Editing a nanobody against a nuclear transport factor 2 family protein

The target is a nuclear transport factor 2 family protein from the Terrabacteria group, possibly just one domain of it: MTPKELFDRQMEYLQAKAVDPLIDNNYNEDAELISLVGDPFVVKGSAALKTHFRNYLAQTGDFQEIVLTKVVETEDTFAVEAQVTLNQNGQIIQIGVYDAFHLQNGKIARHFTGIK

The starting nanobody, numbered sequentially rather than by an antibody scheme: QVQLVESGGGSAQPGGSLRLSCAVSGSISDIYLAGWFRQAPGKQRELVARISVSDDEINYADSVKGRFTISRDNGWNTVYLQSNSLKPEDSAVYYCNVGLKNSVRLIFRGYWGQGTQVTVSS

Predicted complex (target, then binder):
Amino acid sequence: MTPKELFDRQMEYLQAKAVDPLIDNNYNEDAELISLVGDPFVVKGSAALKTHFRNYLAQTGDFQEIVLTKVVETEDTFAVEAQVTLNQNGQIIQIGVYDAFHLQNGKIARHFTGIK
Amino acid sequence: QVQLVESGGGSAQPGGSLRLSCAVSGSISDIYLAGWFRQAPGKQRELVARISVSDDEINYADSVKGRFTISRDNGWNTVYLQSNSLKPEDSAVYYCNVGLKNSVRLIFRGYWGQGTQVTVSS
């Protein structure tokens, strides 16, 4: 599975809020998410990632539109800048984000995320 | 633009069945995801079932596995949820969701129906 193919599946899982398949299929069991949002923090491992994404997706509301504004792909990396439009109980929120995915053995080993 | 209209909701007795339908109209090229969500009063909207267009992969919430079946017609003009062995805890507004992607423009869009009420009496 190429980094682009994995990213397309990532978008499907996020839009469906399908946390268990998101983590089980796309992330290595010992994967790390490195967040640059606010105070930086690291989430490591499948169980912690599931908890993190459940909390995150509970707060995002409905994904209305995601536009990839910059994309870089290598043999083992996929990195994006995106504009995300969310509908949170009728309120429209627009944010810019960065995400970079380093793959190992066809799954995410490290995931950097931030807000631009 | 894409429009989604749900139907088939209503009242059921415990153990009963309802078949929900989601009519999909508009410019529907590049559908990559279809699904059903539900929301009970005071709760967050939760995934019930989804189907991937590219590989027909299907996922169900644990609470409905073995009781609910998602399906679609050949043209993706209608997405169905067959809801069997209904329980009072299945009472909720059920929403159809369709995801579209445009790989040339690198855009992903989500569309939601207005919802159909399912009420399972005690």
């Amino acid at each position: 599975m190429t980094p682009k193919e994995l990213f397309d599946r990532q978008m499907e899982y996020l839009q469906a809020k399908a946390v268990d398949p998101l983590i089980d299929n796309n992330y290595n069991e010992d994967a790390e998410l490195i967040s640059l949002v606010g105070d930086p923090f690291v989430v490591k491992g499948s169980a912690a990632l599931k908890t993190h994404f459940r909390n995150y997706l509970a707060q995002t509301g409905d994904f209305q539109e995601i536009v990839l504004t910059k994309v870089v792909e290598t043999e083992d990396t996929f990195a994006v800048e995106a504009q995300v439009t969310l509908n949170q109980n009728g309120q429209i929120i627009q944010i810019g984000v960065y995400d970079a995915f380093h793959l190992q053995n066809g799954k995410i080993a490290r995931h950097f995320t931030g807000i631009k | 633009q894409v429009q989604l209209v749900e139907s088939g909701g209503g009242s059921a007795q415990p153990g009963g069945s309802l078949r929900l339908s989601c009519a999909v109209s508009g410019s529907i090229s590049d559908i990559y995801l279809a699904g059903w969500f539900r929301q009970a009063p005071g709760k967050q909207r939760e995934l019930v079932a989804r189907i991937s267009v590219s590989d027909d992969e299907i996922n169900y919430a644990d609470s409905v596995k073995g009781r609910f079946t998602i399906s679609r017609d050949n043209g993706w003009n209608t997405v169905y949820l067959q809801s069997n062995s209904l329980k009072p805890e299945d009472s909720a507004v059920y929403y159809c969701n369709v995801g579209l992607k445009n790989s040339v423009r690198l855009i992903f869009r989500g569309y939601w129906g207005q919802g159909t009420q399912v009420t399972v009496s005690s």

All structures and binding effects here come from computer prediction, not from the bench.

The first mutant is F108Y, in the binder's CDR3. F108 rests against the target's F7, M11 and L68, and its backbone hydrogen bonds to that of I66. The variant is predicted to engage the target far more strongly than the start, and becomes the parent sequence. Tyrosine keeps those contacts, packs against I66 and adds a hydrogen bond to the target's D8. The site seems to suit a ring that covers hydrophobic residues while offering a polar tip.

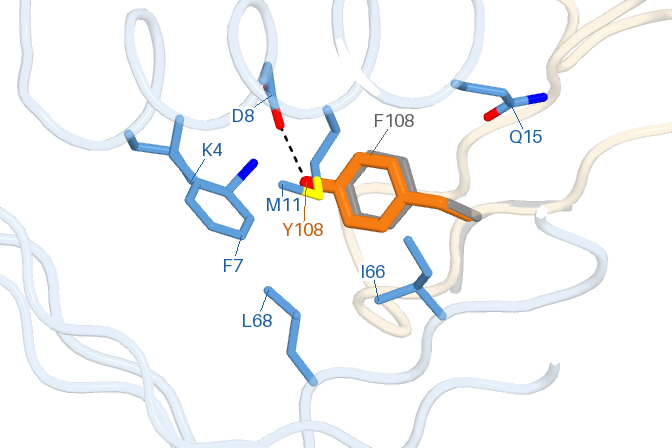
F108Y near F7, D8, M11, I66 and L68, with the old side chain gray, the new one orange and target residues blue. The close-ups each come from a single predicted structure, whose polar contacts are dashed; the discussion ignores those that don't recur across predictions.

Next comes Y32L/L106E. In CDR1, Y32 lies against the target's E12 and hydrogen bonds to Q15, while L106 in CDR3 meets the target's L68 through both side chain and backbone. Predicted binding is badly impaired, and the parent stays. No reliable pose emerges, but losing a ring and placing a charge beside a leucine could both be costly.

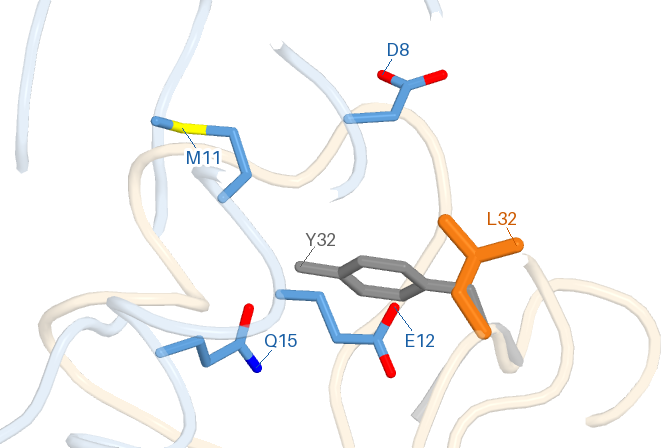
Y32L laid onto the parent's pose, near the target's E12 and Q15.

L106V/R109D shortens that same leucine and replaces CDR3's R109, which forms a salt bridge with the target's E65. There is reason to expect much weaker binding, so neither edit is kept. The model cannot place this binder with confidence. Repulsion between aspartate and E65 is a plausible cause, though the valine may contribute.

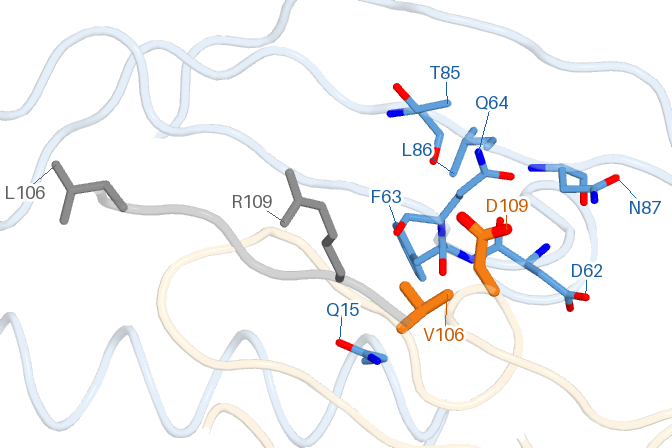
L106V/R109D laid onto the parent's pose, with the target's D62, F63 and Q64.

L33M/N97D changes CDR1's L33, which sits against the target's helix at E12, Q15 and A16, and CDR3's N97, which only grazes Q15. Here's the deal: this variant is predicted to bind far worse, and it is dropped. With no trustworthy pose, contacts cannot say why, although extra negative charge may be unwelcome near so acidic a surface.

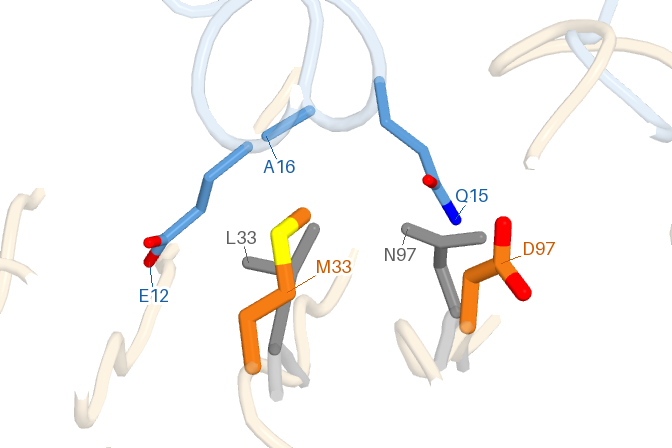
L33M/N97D laid onto the parent's pose, by the target's E12, Q15 and A16.

L100K/R109K puts two lysines into CDR3, where L100 has no stable target contact and R109 pairs with the target's E65. The variant engages the target less strongly than the parent in the model, and is set aside. K109 keeps the salt bridge and gains a backbone hydrogen bond to Q15, which K100 just brushes. The cost may lie in CDR2, where R50 loses its packing against the target's E12 and S52 its hydrogen bond to it.

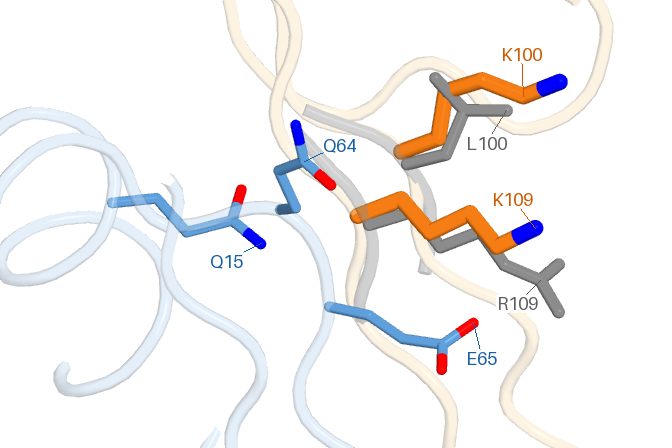
L100K/R109K with the target's Q15, Q64 and E65.

Y108K/R109H replaces both the tyrosine covering the target's F7, M11, I66 and L68 and the arginine paired with E65. Computed binding is severely impaired, so the parent stands. There is no dependable pose to inspect. Giving up the ring and a reliable positive charge together may simply remove too much.

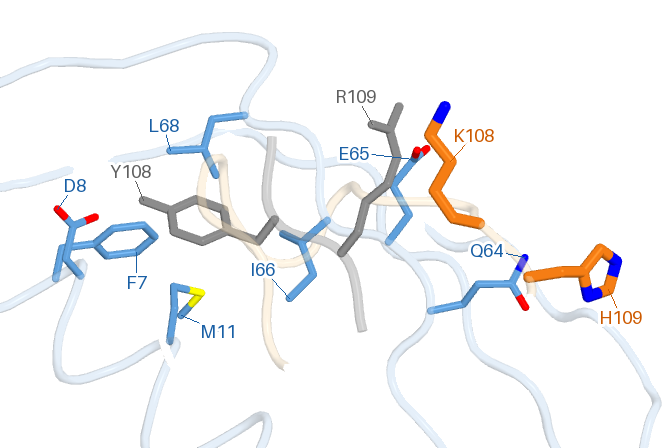
Y108K/R109H laid onto the parent's pose, near the target's F7, M11, E65 and L68.

I107V trims one carbon from a CDR3 residue lying against the target's E65 and V67. Binding is expected to be neither stronger nor weaker, and the parent keeps isoleucine. Valine touches the same two residues, and its branched shape probably suits strand pairing just as well.

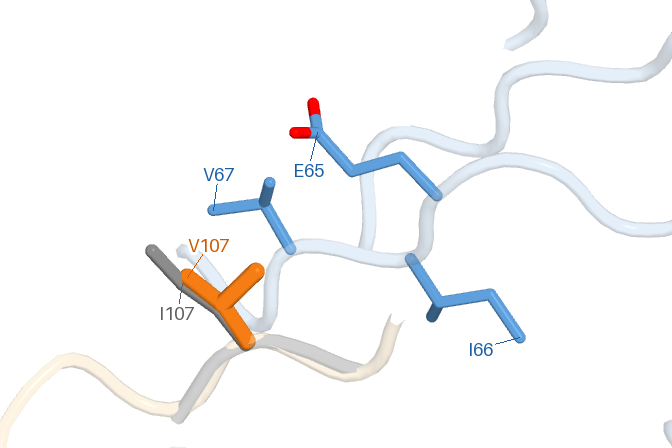
I107V beside the target's E65 and V67.

In S52V/G110S, CDR2's S52 starts with a hydrogen bond to the target's E12, and CDR3's G110 pairs backbone to backbone with Q64. This one is predicted to bind worse and is not kept. S110 retains the pairing and packs against Q15, but valine cannot make the bond to E12. The binder's E57 also loses hydrogen bonds to the target's Y13 and N25, and its L47 leaves A18. Those losses may outweigh what serine adds.

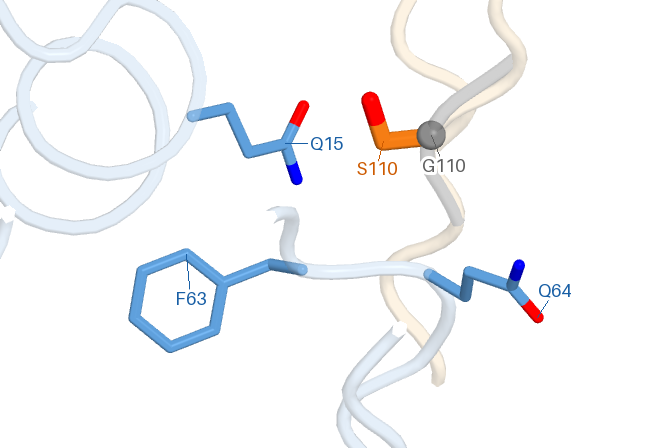
G110S near the target's Q15, F63 and Q64.

Y32L/S103N revisits the tyrosine touching the target's E12 and Q15, along with CDR3's S103, which skims K4 and D8. The variant is modelled to engage less strongly than the parent, which remains in place. N103 hydrogen bonds to K4, but L32 hardly reaches E12 and loses the bond to Q15. The binder's K101 also ends up near the target's like-charged K4. Both mutants carrying Y32L fall short, hinting that a ring fits better here.

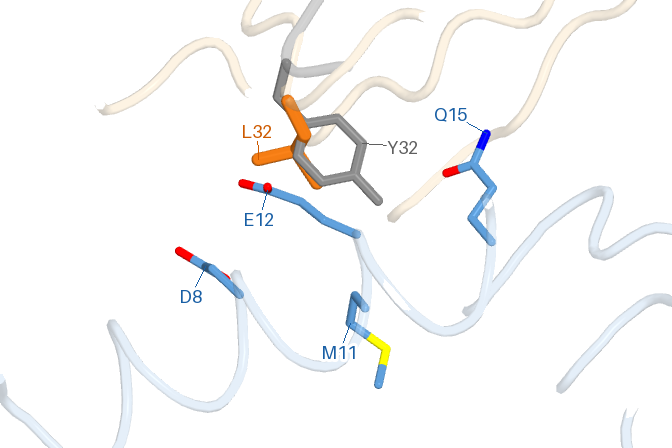
Y32L facing the target's E12 and Q15.

Y32F/G110S removes the hydroxyl from the ring beside the target's E12 and Q15, and again replaces the glycine paired with Q64. Predicted binding is improved, making this the new parent sequence. F32 still lies on E12. S110 keeps the pairing, packs against Q15, and hydrogen bonds to both Q15 and the target's F63 backbone. Serine may take over the polar role that tyrosine gives up, though neither edit is tested alone.

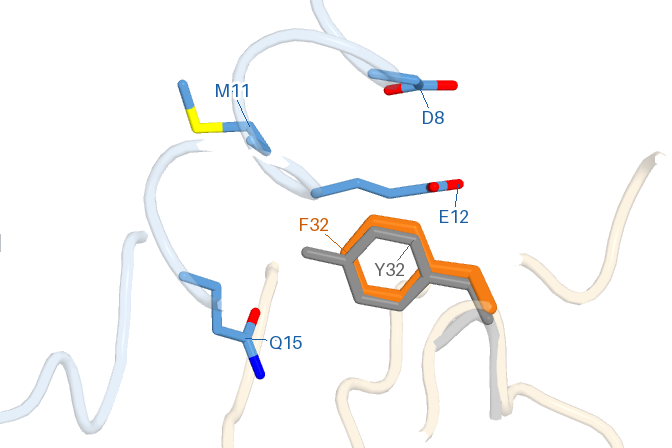
Y32F by the target's E12 and Q15.

S110I swaps that serine, with its bonds to the target's Q15 and F63, for a larger hydrophobic residue. We can expect weaker binding, so serine stays. Isoleucine packs against both residues and still pairs with Q64, but its side chain cannot hydrogen bond. The binder's K101 and R109 also lose packing on D8 and E65 respectively, so the bulk may disturb the loop.

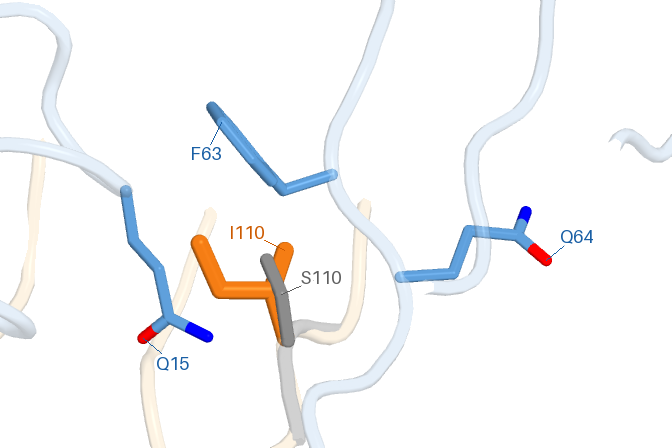
S110I among the target's Q15, F63 and Q64.

S54R/G99H enlarges two residues that make only glancing contact, CDR2's S54 with the target's E12 and CDR3's G99 with Q15. This pair is predicted to bind better, and both edits carry forward. The pose shifts: R54 lies along the target's R9 and forms a salt bridge with E12, while H99 hydrogen bonds to Q15. The binder's K101 now pairs with E12 too, and its R50 bonds to the backbone of A16. Some packing is lost, but the longer polar side chains apparently more than repay it.

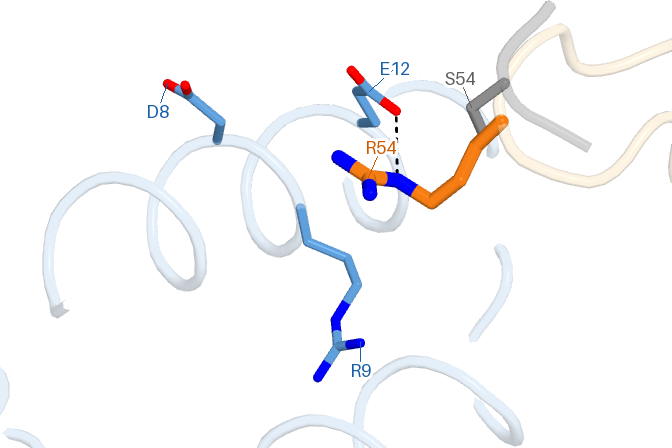
S54R near the target's R9 and E12, with the old binder laid onto the new pose.

K101R changes the CDR3 lysine now paired with the target's E12. The variant is predicted to engage about as strongly as the parent, and is not adopted. Arginine makes the same salt bridge, so the two charged groups look interchangeable.

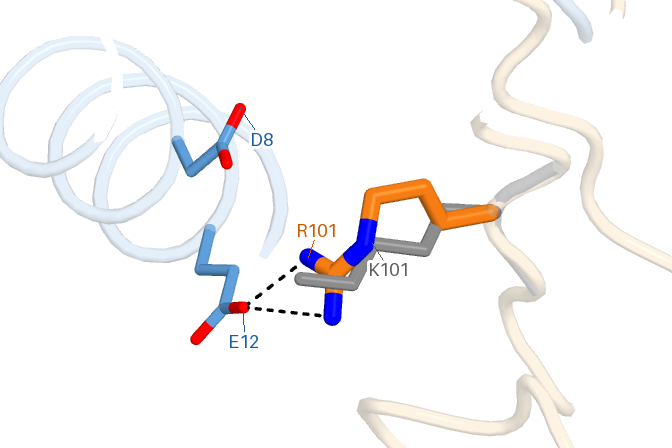
K101R with the target's D8 and E12.

I107Y/R109E alters the binder residues touching the target's V67 and E65 respectively. Modelled binding is impaired, and the parent is unchanged. Y107 still rests on V67, but E109 puts a negative charge beside E65 in place of the salt bridge. Repulsion is the likelier culprit, in keeping with the earlier mutant carrying R109D.

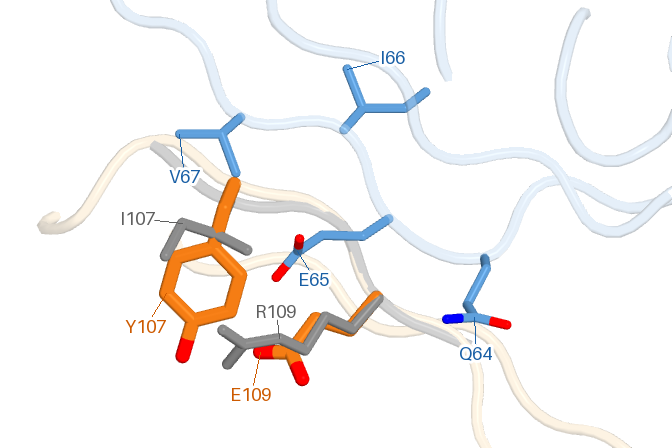
I107Y/R109E along the target's Q64, E65, I66 and V67.

E57V/H99G replaces CDR2's E57, which now has no lasting target contact, and undoes the histidine bonded to the target's Q15. The expectation is much weaker binding, and both edits are discarded. V57 finds no stable partner, and G99 scarcely reaches Q15. The binder's F32 loses its hold on Q15, and L33 and R50 lose theirs on A16. Histidine may help seat the binder on the helix, though the valine's share is unknown.

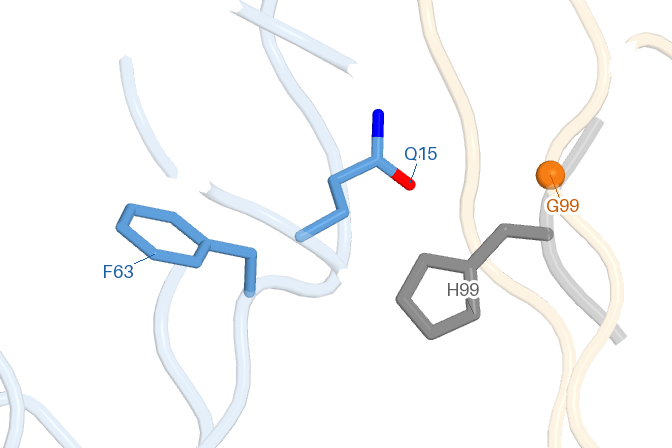
H99G near the target's Q15 and F63.

S52V/K101Y changes S52, which no longer touches the target consistently, and the lysine paired with the target's E12. The upshot is better predicted binding, and this becomes the parent sequence. V52 only brushes E12 and A16, and Y101 the target's L68. Elsewhere, the binder's L33 packs on Q15, D55 bonds to Y13 and E57 rests on P21, while H99's bond to Q15 and S110's to F63 disappear. The contacts offer no clear explanation, though S52 has no hydrogen bond to lose this time.

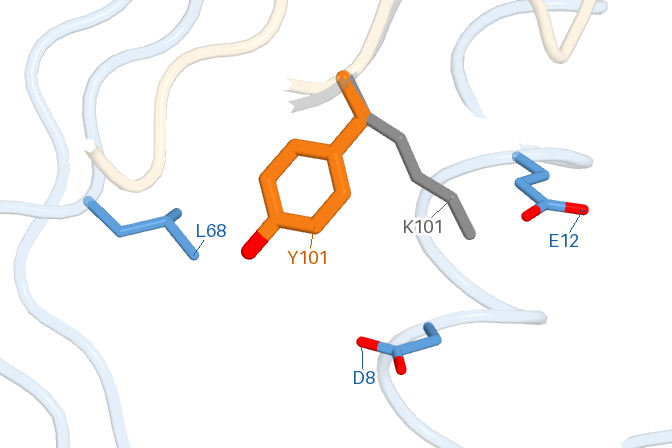
K101Y with the target's D8, E12 and L68.

R109K returns on its own, replacing the arginine paired with the target's E65. In the model it engages about as strongly as the parent, which keeps arginine. Lysine makes only faint contact with Q64 and E65, so the salt bridge appears dispensable in this design.

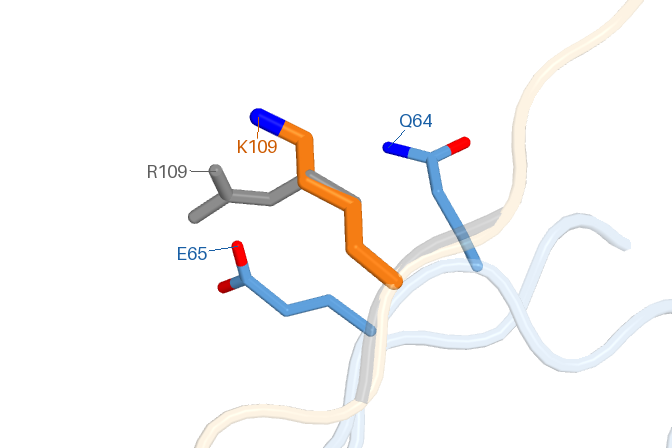
R109K beside the target's Q64 and E65.

In R50L/Y108R, R50 starts out packed on the target's A16 and bonded to its backbone, while Y108 covers M11, Q15, I66 and L68. Predicted binding is roughly preserved, and the parent stays. L50 still touches A16, and the binder's N59 picks up a bond to that backbone. R108 keeps the M11 contact and I66 pairing and forms a salt bridge with the target's D8, which may offset the lost ring.

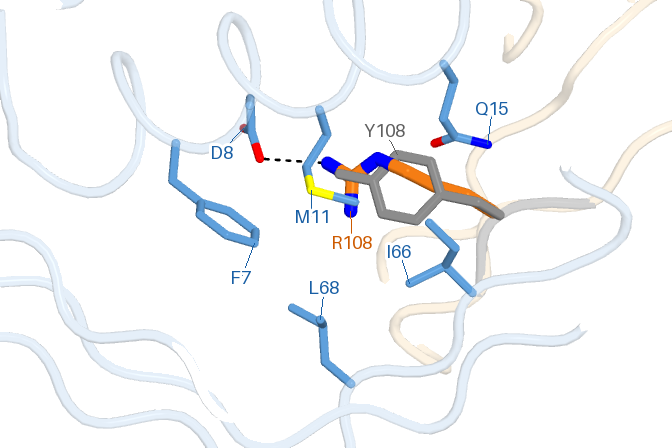
Y108R near the target's D8, M11, I66 and L68.

L106F/R109Q changes the binder's partners for the target's L68 and E65. There is reason to expect little change in binding, and the parent is retained. F106 keeps both packing and backbone pairing with L68, while Q109 hydrogen bonds to E65. A neutral hydrogen bond donor seems to be enough there.

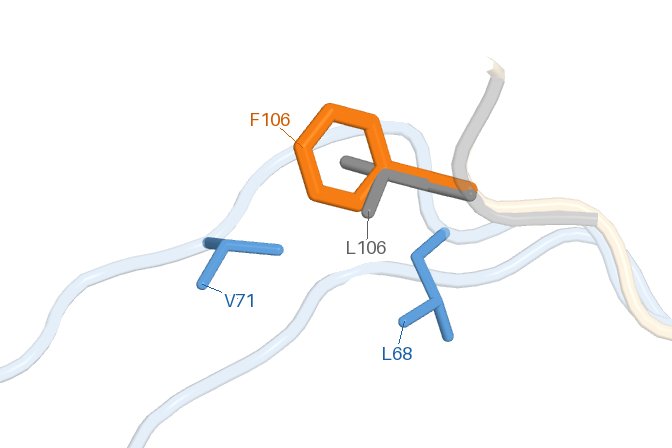
L106F by the target's L68 and V71.

The best design overall carries Y32F/S52V/S54R/G99H/K101Y/F108Y/G110S. It has a confidently modelled interface and is predicted to bind far better than the start: QVQLVESGGGSAQPGGSLRLSCAVSGSISDIFLAGWFRQAPGKQRELVARIVVRDDEINYADSVKGRFTISRDNGWNTVYLQSNSLKPEDSAVYYCNVHLYNSVRLIYRSYWGQGTQVTVSS

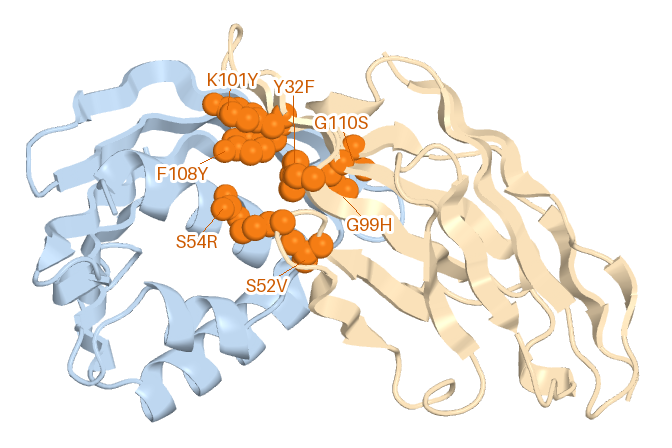
The final complex, with the target pale blue, the binder pale orange and side chains that differ from the start as orange spheres.

The predictions favor a CDR3 that pairs with the target's strand, with binder positions 106, 108 and 110 bonding to the backbones of L68, I66 and Q64. Position 108 has the clearest single gain, from a tyrosine over the hydrophobic patch around M11 and L68, though arginine is tolerated alongside R50L. The model prefers a hydrophobic residue such as leucine or phenylalanine at 106, isoleucine or valine at 107, and small, polar serine over isoleucine at 110. At 109 it accepts arginine, lysine or glutamine opposite E65, and the framework's R45 keeps its salt bridge with the target's D62.

On the target's helix, the predictions favor a ring at binder position 32 and leucine at 33, covering E12, Q15 and A16. They also favor arginine at 54, reaching E12, together with histidine at 99, which ends up against the target's F63. They discourage an acid at 109, leucine at 32 and a return to glycine at 99, although each is seen only alongside another edit. Every mutant that adds an acidic residue is predicted to bind worse, which fits a target face lined by D8, E12, D62 and E65.